Fitting a minibinder to a HicA family toxin

A surface rich in arginine, lysine and histidine poses a mixed chemical problem: its charged and polar groups need partners to replace the water they lose, while its rings and long carbon stems offer nonpolar contact. The target here, a bacterial HicA family toxin from a type II toxin-antitoxin system, presents such a surface across its strands, a loop and a helix. All structures and binding effects here are model predictions, and experiments might show otherwise.

Target sequence: MPPLPIISGKEAIKIFLKAGFEIKRQKGSHVHLVKGKYHITIPLHDQIKRGTLRSAIRQAGMTVEDFLSHME

The starting design, an 89-residue helical minibinder: SRELERLMFRIERLVRRIIEEKDVEALKELVRIAKKNPELLEQAILHLQTAVYILEQAVKRGEGVRENARMVRLAEEAIKELEEEERRQ

Predicted structure:
Amino acid sequence: MPPLPIISGKEAIKIFLKAGFEIKRQKGSHVHLVKGKYHITIPLHDQIKRGTLRSAIRQAGMTVEDFLSHME
Amino acid sequence: SRELERLMFRIERLVRRIIEEKDVEALKELVRIAKKNPELLEQAILHLQTAVYILEQAVKRGEGVRENARMVRLAEEAIKELEEEERRQ
């Protein structure tokens, strides 16, 4: 399985939006997204730590493969 | 590393306890782990922000108001503590 790319918070949000998440609230530099019962918070950093992104993907109910499929 | 990955999963399980059971001891343990492992500070803060959102929505719906509002306050205090720790890094 390929490693997760190094991406910004804005790029991660775009991918989660394509996966069917909706932005529900922005509090400072943190954006909360929801899809059904799944809740995640994404930081608007220029670079998200890979561990942080991996954890967000799990909380989204997704696999890394599912996440990557929405990048293009 | 394997140990860091195990701690990531543990934080995720602790967050579920915080949200579902309003488990104050799980919150304390999450803070302890994050302060000892700076690589985990970013995601710990984000998980707590998620917990705050979920619990605040429950309060707005009139669900477990006293218990959920208490956990919101404790989680917000924990977020401040971890953000201070992050700045020290």

Each candidate is made from the running best, initially the starting design, and compared with it.

Problem. What does Ile54→Ser do in the binder's third helix?

Solution. It is computed to be strongly unfavorable. Isoleucine rests against target His39, which the short serine hardly reaches. Lost nonpolar contact with that ring is the likely cost.

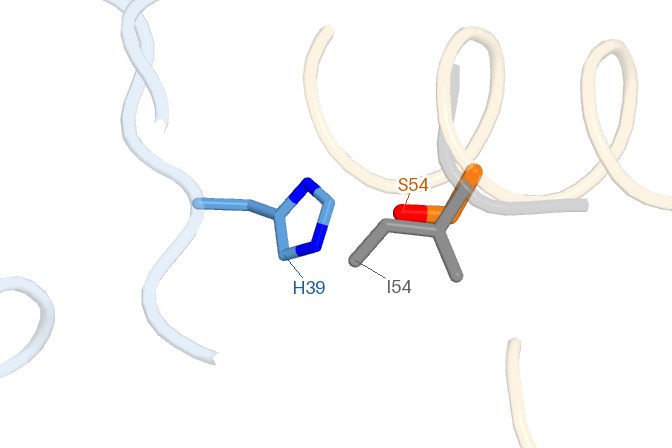
Ile54→Ser beside target His39, with the old side chain gray, the new one orange and the target blue. Dashes in these pictures mark polar contacts in a single prediction; some don't hold up in repeat predictions, and the text doesn't count them.

Problem. How does Tyr53→Arg, one position earlier, fare?

Solution. This candidate is computed to be highly unfavorable. Tyrosine lies across target Lys24, Arg25, His32 and His39. Arginine keeps only Arg25 and His32, and probably suffers from placing its positive charge near Arg25. Binder Glu42 also loses contacts with the target's loop.

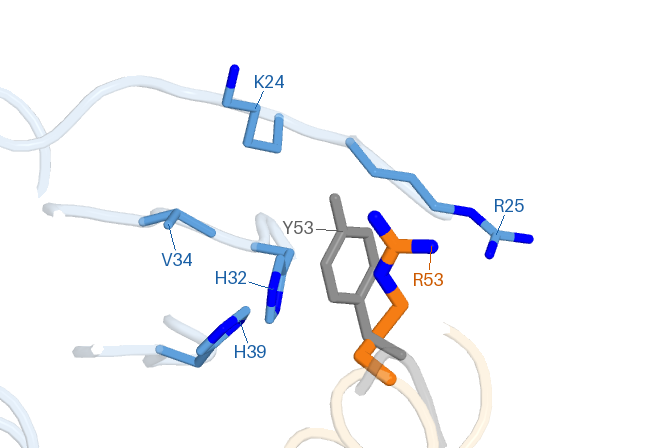
Tyr53→Arg with target Lys24, Arg25, His32 and His39.

Problem. What follows from Tyr53→Glu?

Solution. The mutation is computed to be neutral, so tyrosine stays. Glutamate gives up target Lys24 and His39 but forms salt bridges with Arg25 and Lys27, and binder Glu56 also pairs with that lysine. Charge pairing appears to compensate for the missing ring.

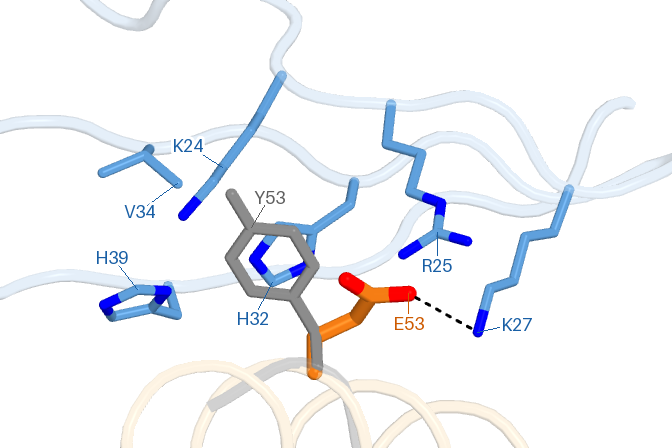
Tyr53→Glu among target Lys24, Arg25, Lys27, His32 and His39.

Problem. How does the middle of the binder's third helix respond to Thr50→Gln?

Solution. The response is computed to be strongly unfavorable. Threonine hydrogen-bonds to both the side chain and backbone of target Thr41. The longer glutamine bonds instead to target Gln59 and the His39 backbone, while binder Met8 and Glu42 lose contacts. Apparently the new bonds cannot replace threonine's close fit to the strand.

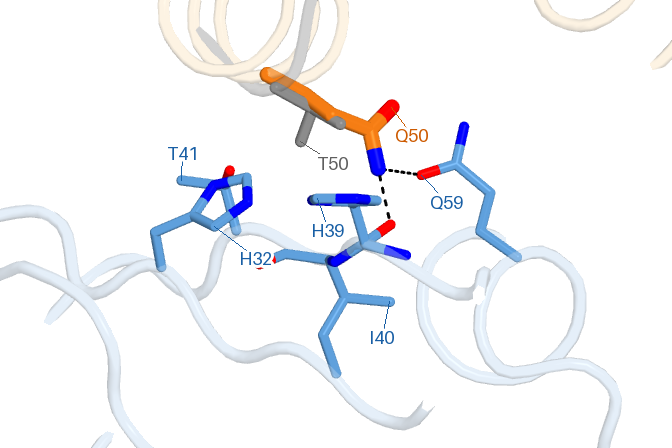
Thr50→Gln with target His32, His39, Thr41 and Gln59.

Problem. What is the effect of Val15→Leu in the binder's first helix?

Solution. It is computed to be favorable, and Leu15 enters the running best. Valine has no lasting contact with the target, and leucine only grazes target Gln59. So small a contact does not explain the gain.

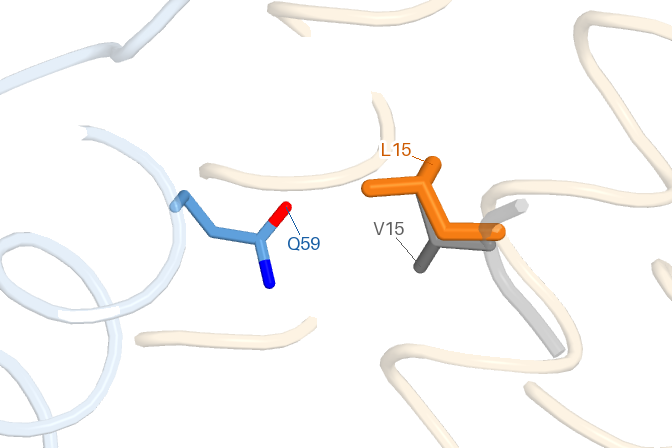
Val15→Leu near target Gln59.

Problem. Does Gln43→Glu, in the third helix, help or hurt?

Solution. The change is computed to be unfavorable. Both side chains lean on target Thr52, so the contacts leave the cause open. A carboxylate may be costly to shield from water without a positive partner, even on a basic target.

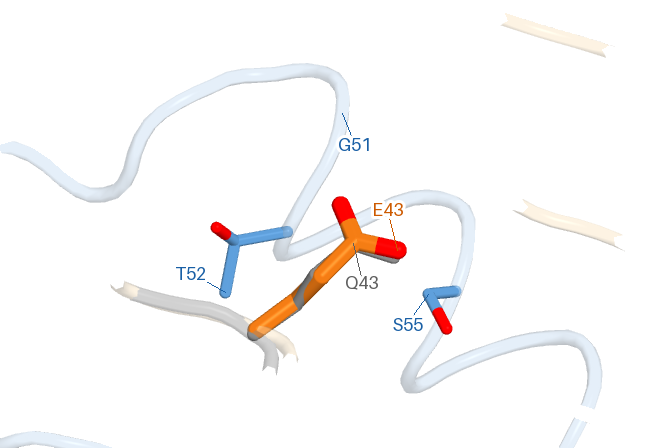
Gln43→Glu with target Gly51, Thr52 and Ser55.

Problem. How does Tyr53→Gln compare with the running best?

Solution. It is computed to be unfavorable by a wide margin. Glutamine hydrogen-bonds to target Arg25 and touches His32, but loses tyrosine's contacts with Lys24 and His39. It offers neither the ring's breadth nor glutamate's salt bridges, suggesting that this position needs one or the other.

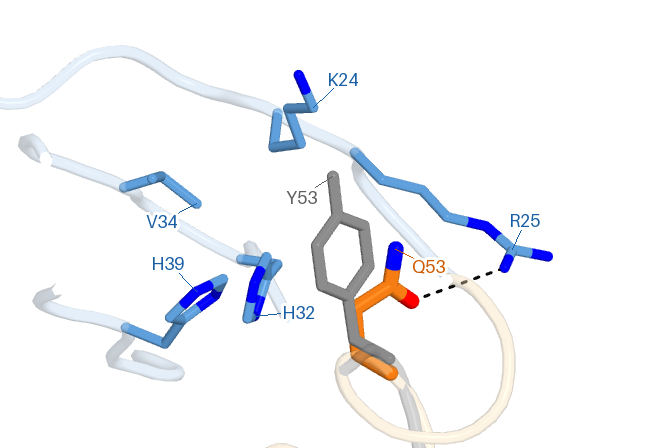
Tyr53→Gln facing target Lys24, Arg25, His32 and His39.

Problem. What happens next door with Ile54→Gln?

Solution. The mutation is computed to be unfavorable. Glutamine keeps isoleucine's contact with target His39, which may be why it costs less than serine did, but a polar amide probably covers the ring less well. Binder Glu42 also loses its hydrogen bond to the backbone of target Lys49.

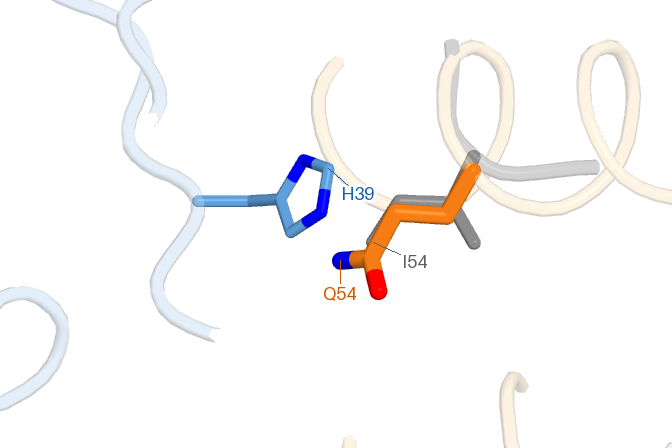
Ile54→Gln beside target His39.

Problem. What comes of Met8→Glu in the binder's first helix?

Solution. This candidate is computed to be favorable, so Glu8 joins Leu15 in the running best. Methionine touches target Gly51, whereas glutamate forms salt bridges with Arg54 and Arg58 on the target's helix. Binder Gln43 gains a hydrogen bond to the Gly51 backbone. The bridges may contribute, but so may simply replacing methionine with a more water-compatible side chain.

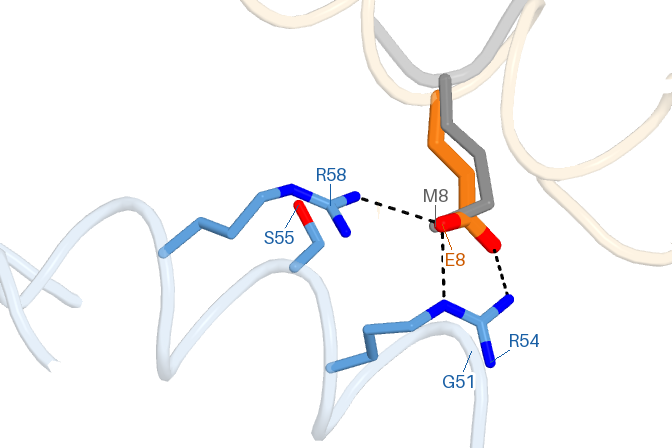
Met8→Glu with target Gly51, Arg54 and Arg58.

Problem. Where does His47→Asp, in the third helix, leave the design?

Solution. It is computed to be about even, and histidine is retained. Histidine hydrogen-bonds to target Ser55 and lies against Gln59, while aspartate bonds to Gln59. Binder Gln43 shifts from target Gly51 and Thr52 to Ser55, so the rearranged contacts plausibly balance out.

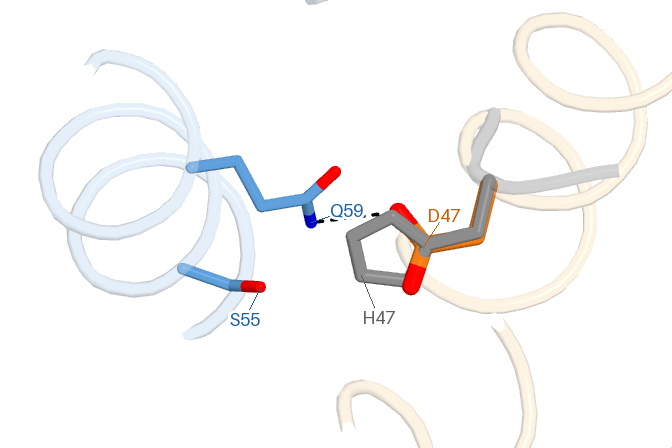
His47→Asp with target Ser55 and Gln59.

Problem. How does the binder's first helix take Glu5→Tyr?

Solution. The effect is computed to be neutral, and Glu5 stays. A salt bridge with target Arg58 gives way to contact between the tyrosine and target Arg54. The two ways of meeting an arginine seem to be worth about the same here.

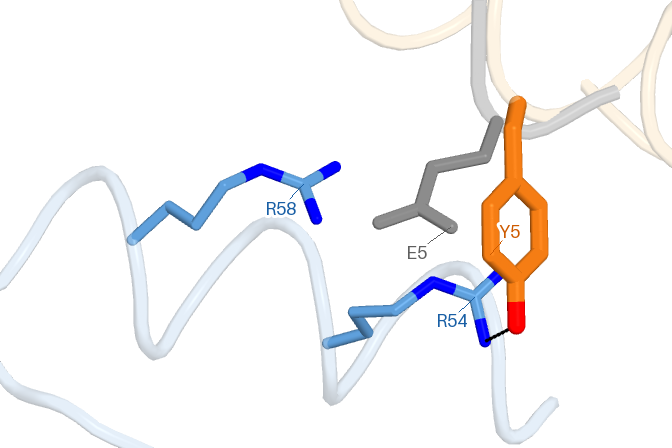
Glu5→Tyr near target Arg54 and Arg58.

Problem. What does Thr50→His do opposite the target's strands?

Solution. Histidine is computed to be strongly unfavorable. It reaches target His39 and Gln59 but lacks threonine's bond to Thr41 and contact with His32. In the binder's first helix, Glu8 and Phe9 lose contacts with target Arg58, and Glu12 loses its bond to target Ser55. The bulky ring may shift how the whole binder sits.

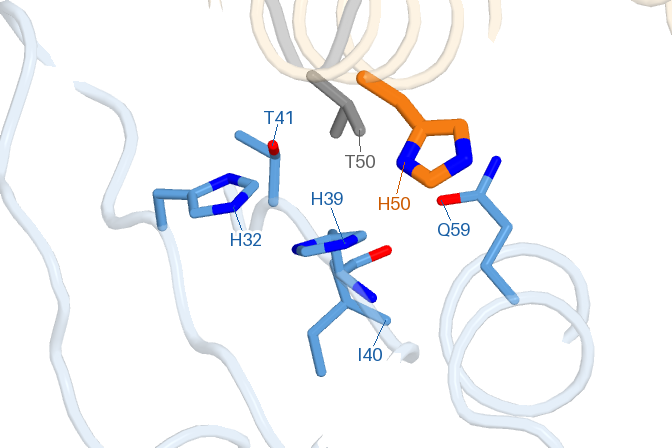
Thr50→His among target His32, His39, Thr41 and Gln59.

Problem. And what of Thr50→Ile?

Solution. It is computed to be unfavorable. Isoleucine, branched like threonine, keeps contact with target His32 and His39 and adds Ile40, but has no hydroxyl to bond with Thr41. Binder Glu42 also lets go of target Lys49. Similar shape may make this milder than glutamine or histidine, yet all three forfeit the Thr41 bond.

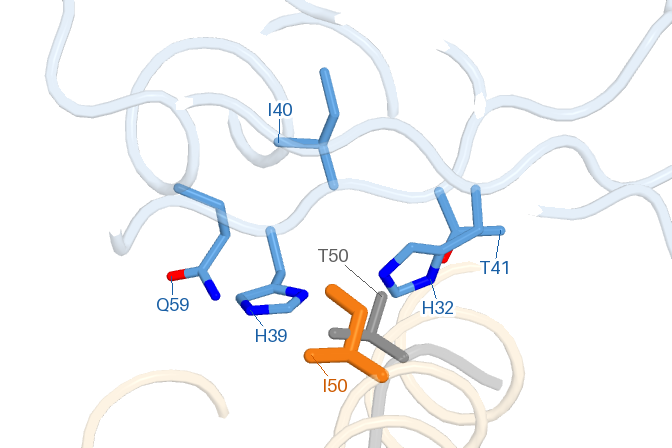
Thr50→Ile with target His32, His39, Ile40 and Thr41.

Problem. What results from Glu39→Asp, early in the binder's third helix?

Solution. The outcome is computed to be essentially unchanged, so the binder keeps Glu39. Either acid only brushes target Lys49, which probably leaves little for the shortening to disturb.

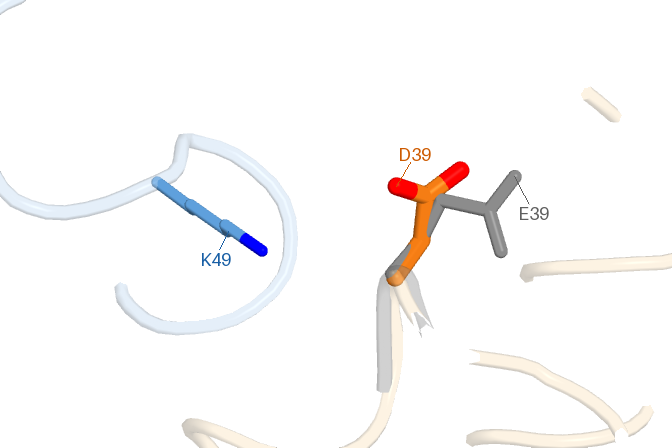
Glu39→Asp near target Lys49.

Problem. How does Phe9→Arg fare in the first helix?

Solution. It is computed to be neutral and is not carried forward. Both side chains lie alongside target Arg58, although arginine brings a like charge close. The preserved contact may matter more than the repulsion, which nearby binder acids could soften.

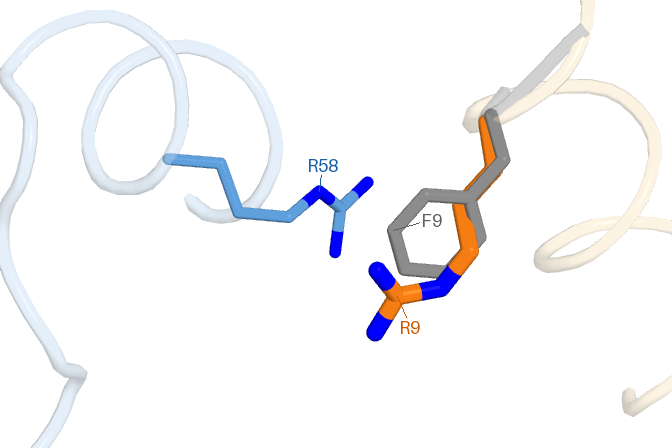
Phe9→Arg beside target Arg58.

Problem. What is the consequence of Leu46→Ala in the third helix?

Solution. The mutation is computed to be favorable, and Ala46 is added to the running best. Leucine touches target His30, Thr41 and Pro43, while alanine keeps only Thr41. However, binder Glu42 now meets target Pro43 and Ile48, and binder Glu39 forms a salt bridge with target Lys49. Removing bulk seems to let this stretch of helix settle against the target's loop.

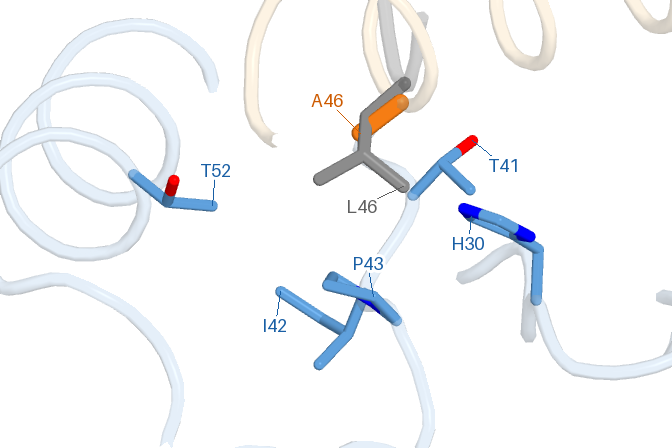
Leu46→Ala with target His30, Thr41 and Pro43.

Problem. What does the charge reversal Glu8→Arg do in the first helix?

Solution. It is computed to be roughly neutral, and Glu8 remains. The salt bridges with target Arg54 and Arg58 disappear, and arginine touches Gly51 as methionine did. Binder Gln43 trades its bond to target Gly51 for bonds to Thr52 and Ser55. These may compensate, or the bridges may be worth little; either way, negative charge does not appear essential here.

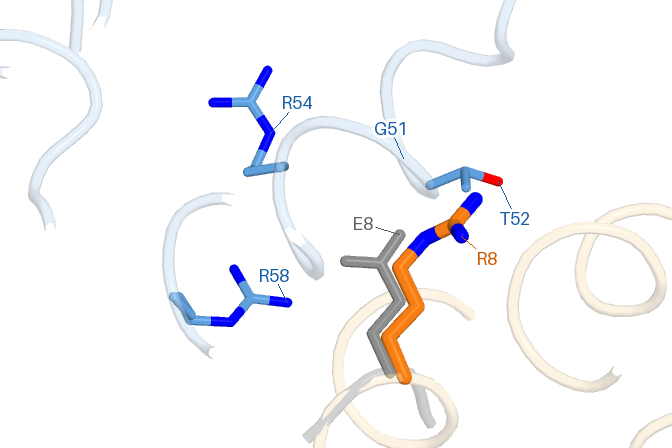
Glu8→Arg with target Gly51, Thr52, Arg54 and Arg58.

The best design overall carries Met8→Glu + Val15→Leu + Leu46→Ala. It is computed to be far more favorable than the start, and its interface is predicted with confidence.

Final sequence: SRELERLEFRIERLLRRIIEEKDVEALKELVRIAKKNPELLEQAIAHLQTAVYILEQAVKRGEGVRENARMVRLAEEAIKELEEEERRQ

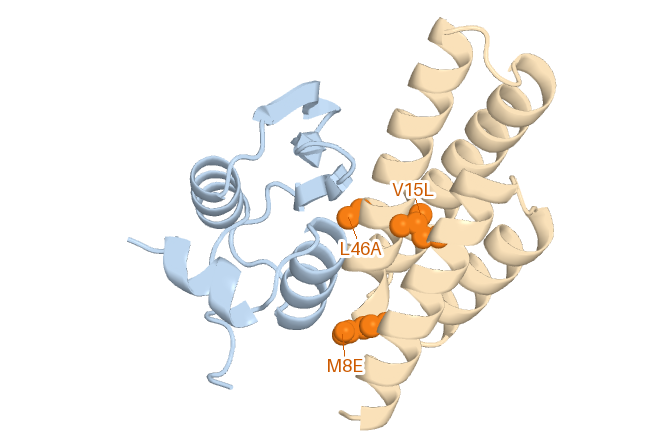
The final complex, with the target pale blue, the binder pale orange and the mutated side chains Glu8, Leu15 and Ala46 as orange spheres.

The predictions favor a binder whose third helix carries most of the interface. Against the target's strands, they prefer a small hydroxyl-bearing threonine at binder position 50, bonded to target Thr41, and a nonpolar isoleucine at 54, against target His39. Binder position 53 does best with a broad tyrosine ring or an acid that pairs with target Arg25 and Lys27. Near the target's loop, a small alanine at binder position 46 is preferred, with binder Glu39 and Glu42 supplying the loop contacts.

On the binder's first helix, the predictions favor leucine over valine at 15 and glutamate over methionine at 8, where arginine does about as well as glutamate. Binder Glu12 engages target Ser55 and Arg58, though no candidate tests it. Binder positions 5, 9, 39 and 47 each tolerate the one alternative tried.

The modelled outcomes argue against larger side chains at binder position 50, arginine or glutamine at 53, polar replacements at 54 and glutamate at 43. Despite the target's many positive charges, they reward local fit more consistently than added negative charge.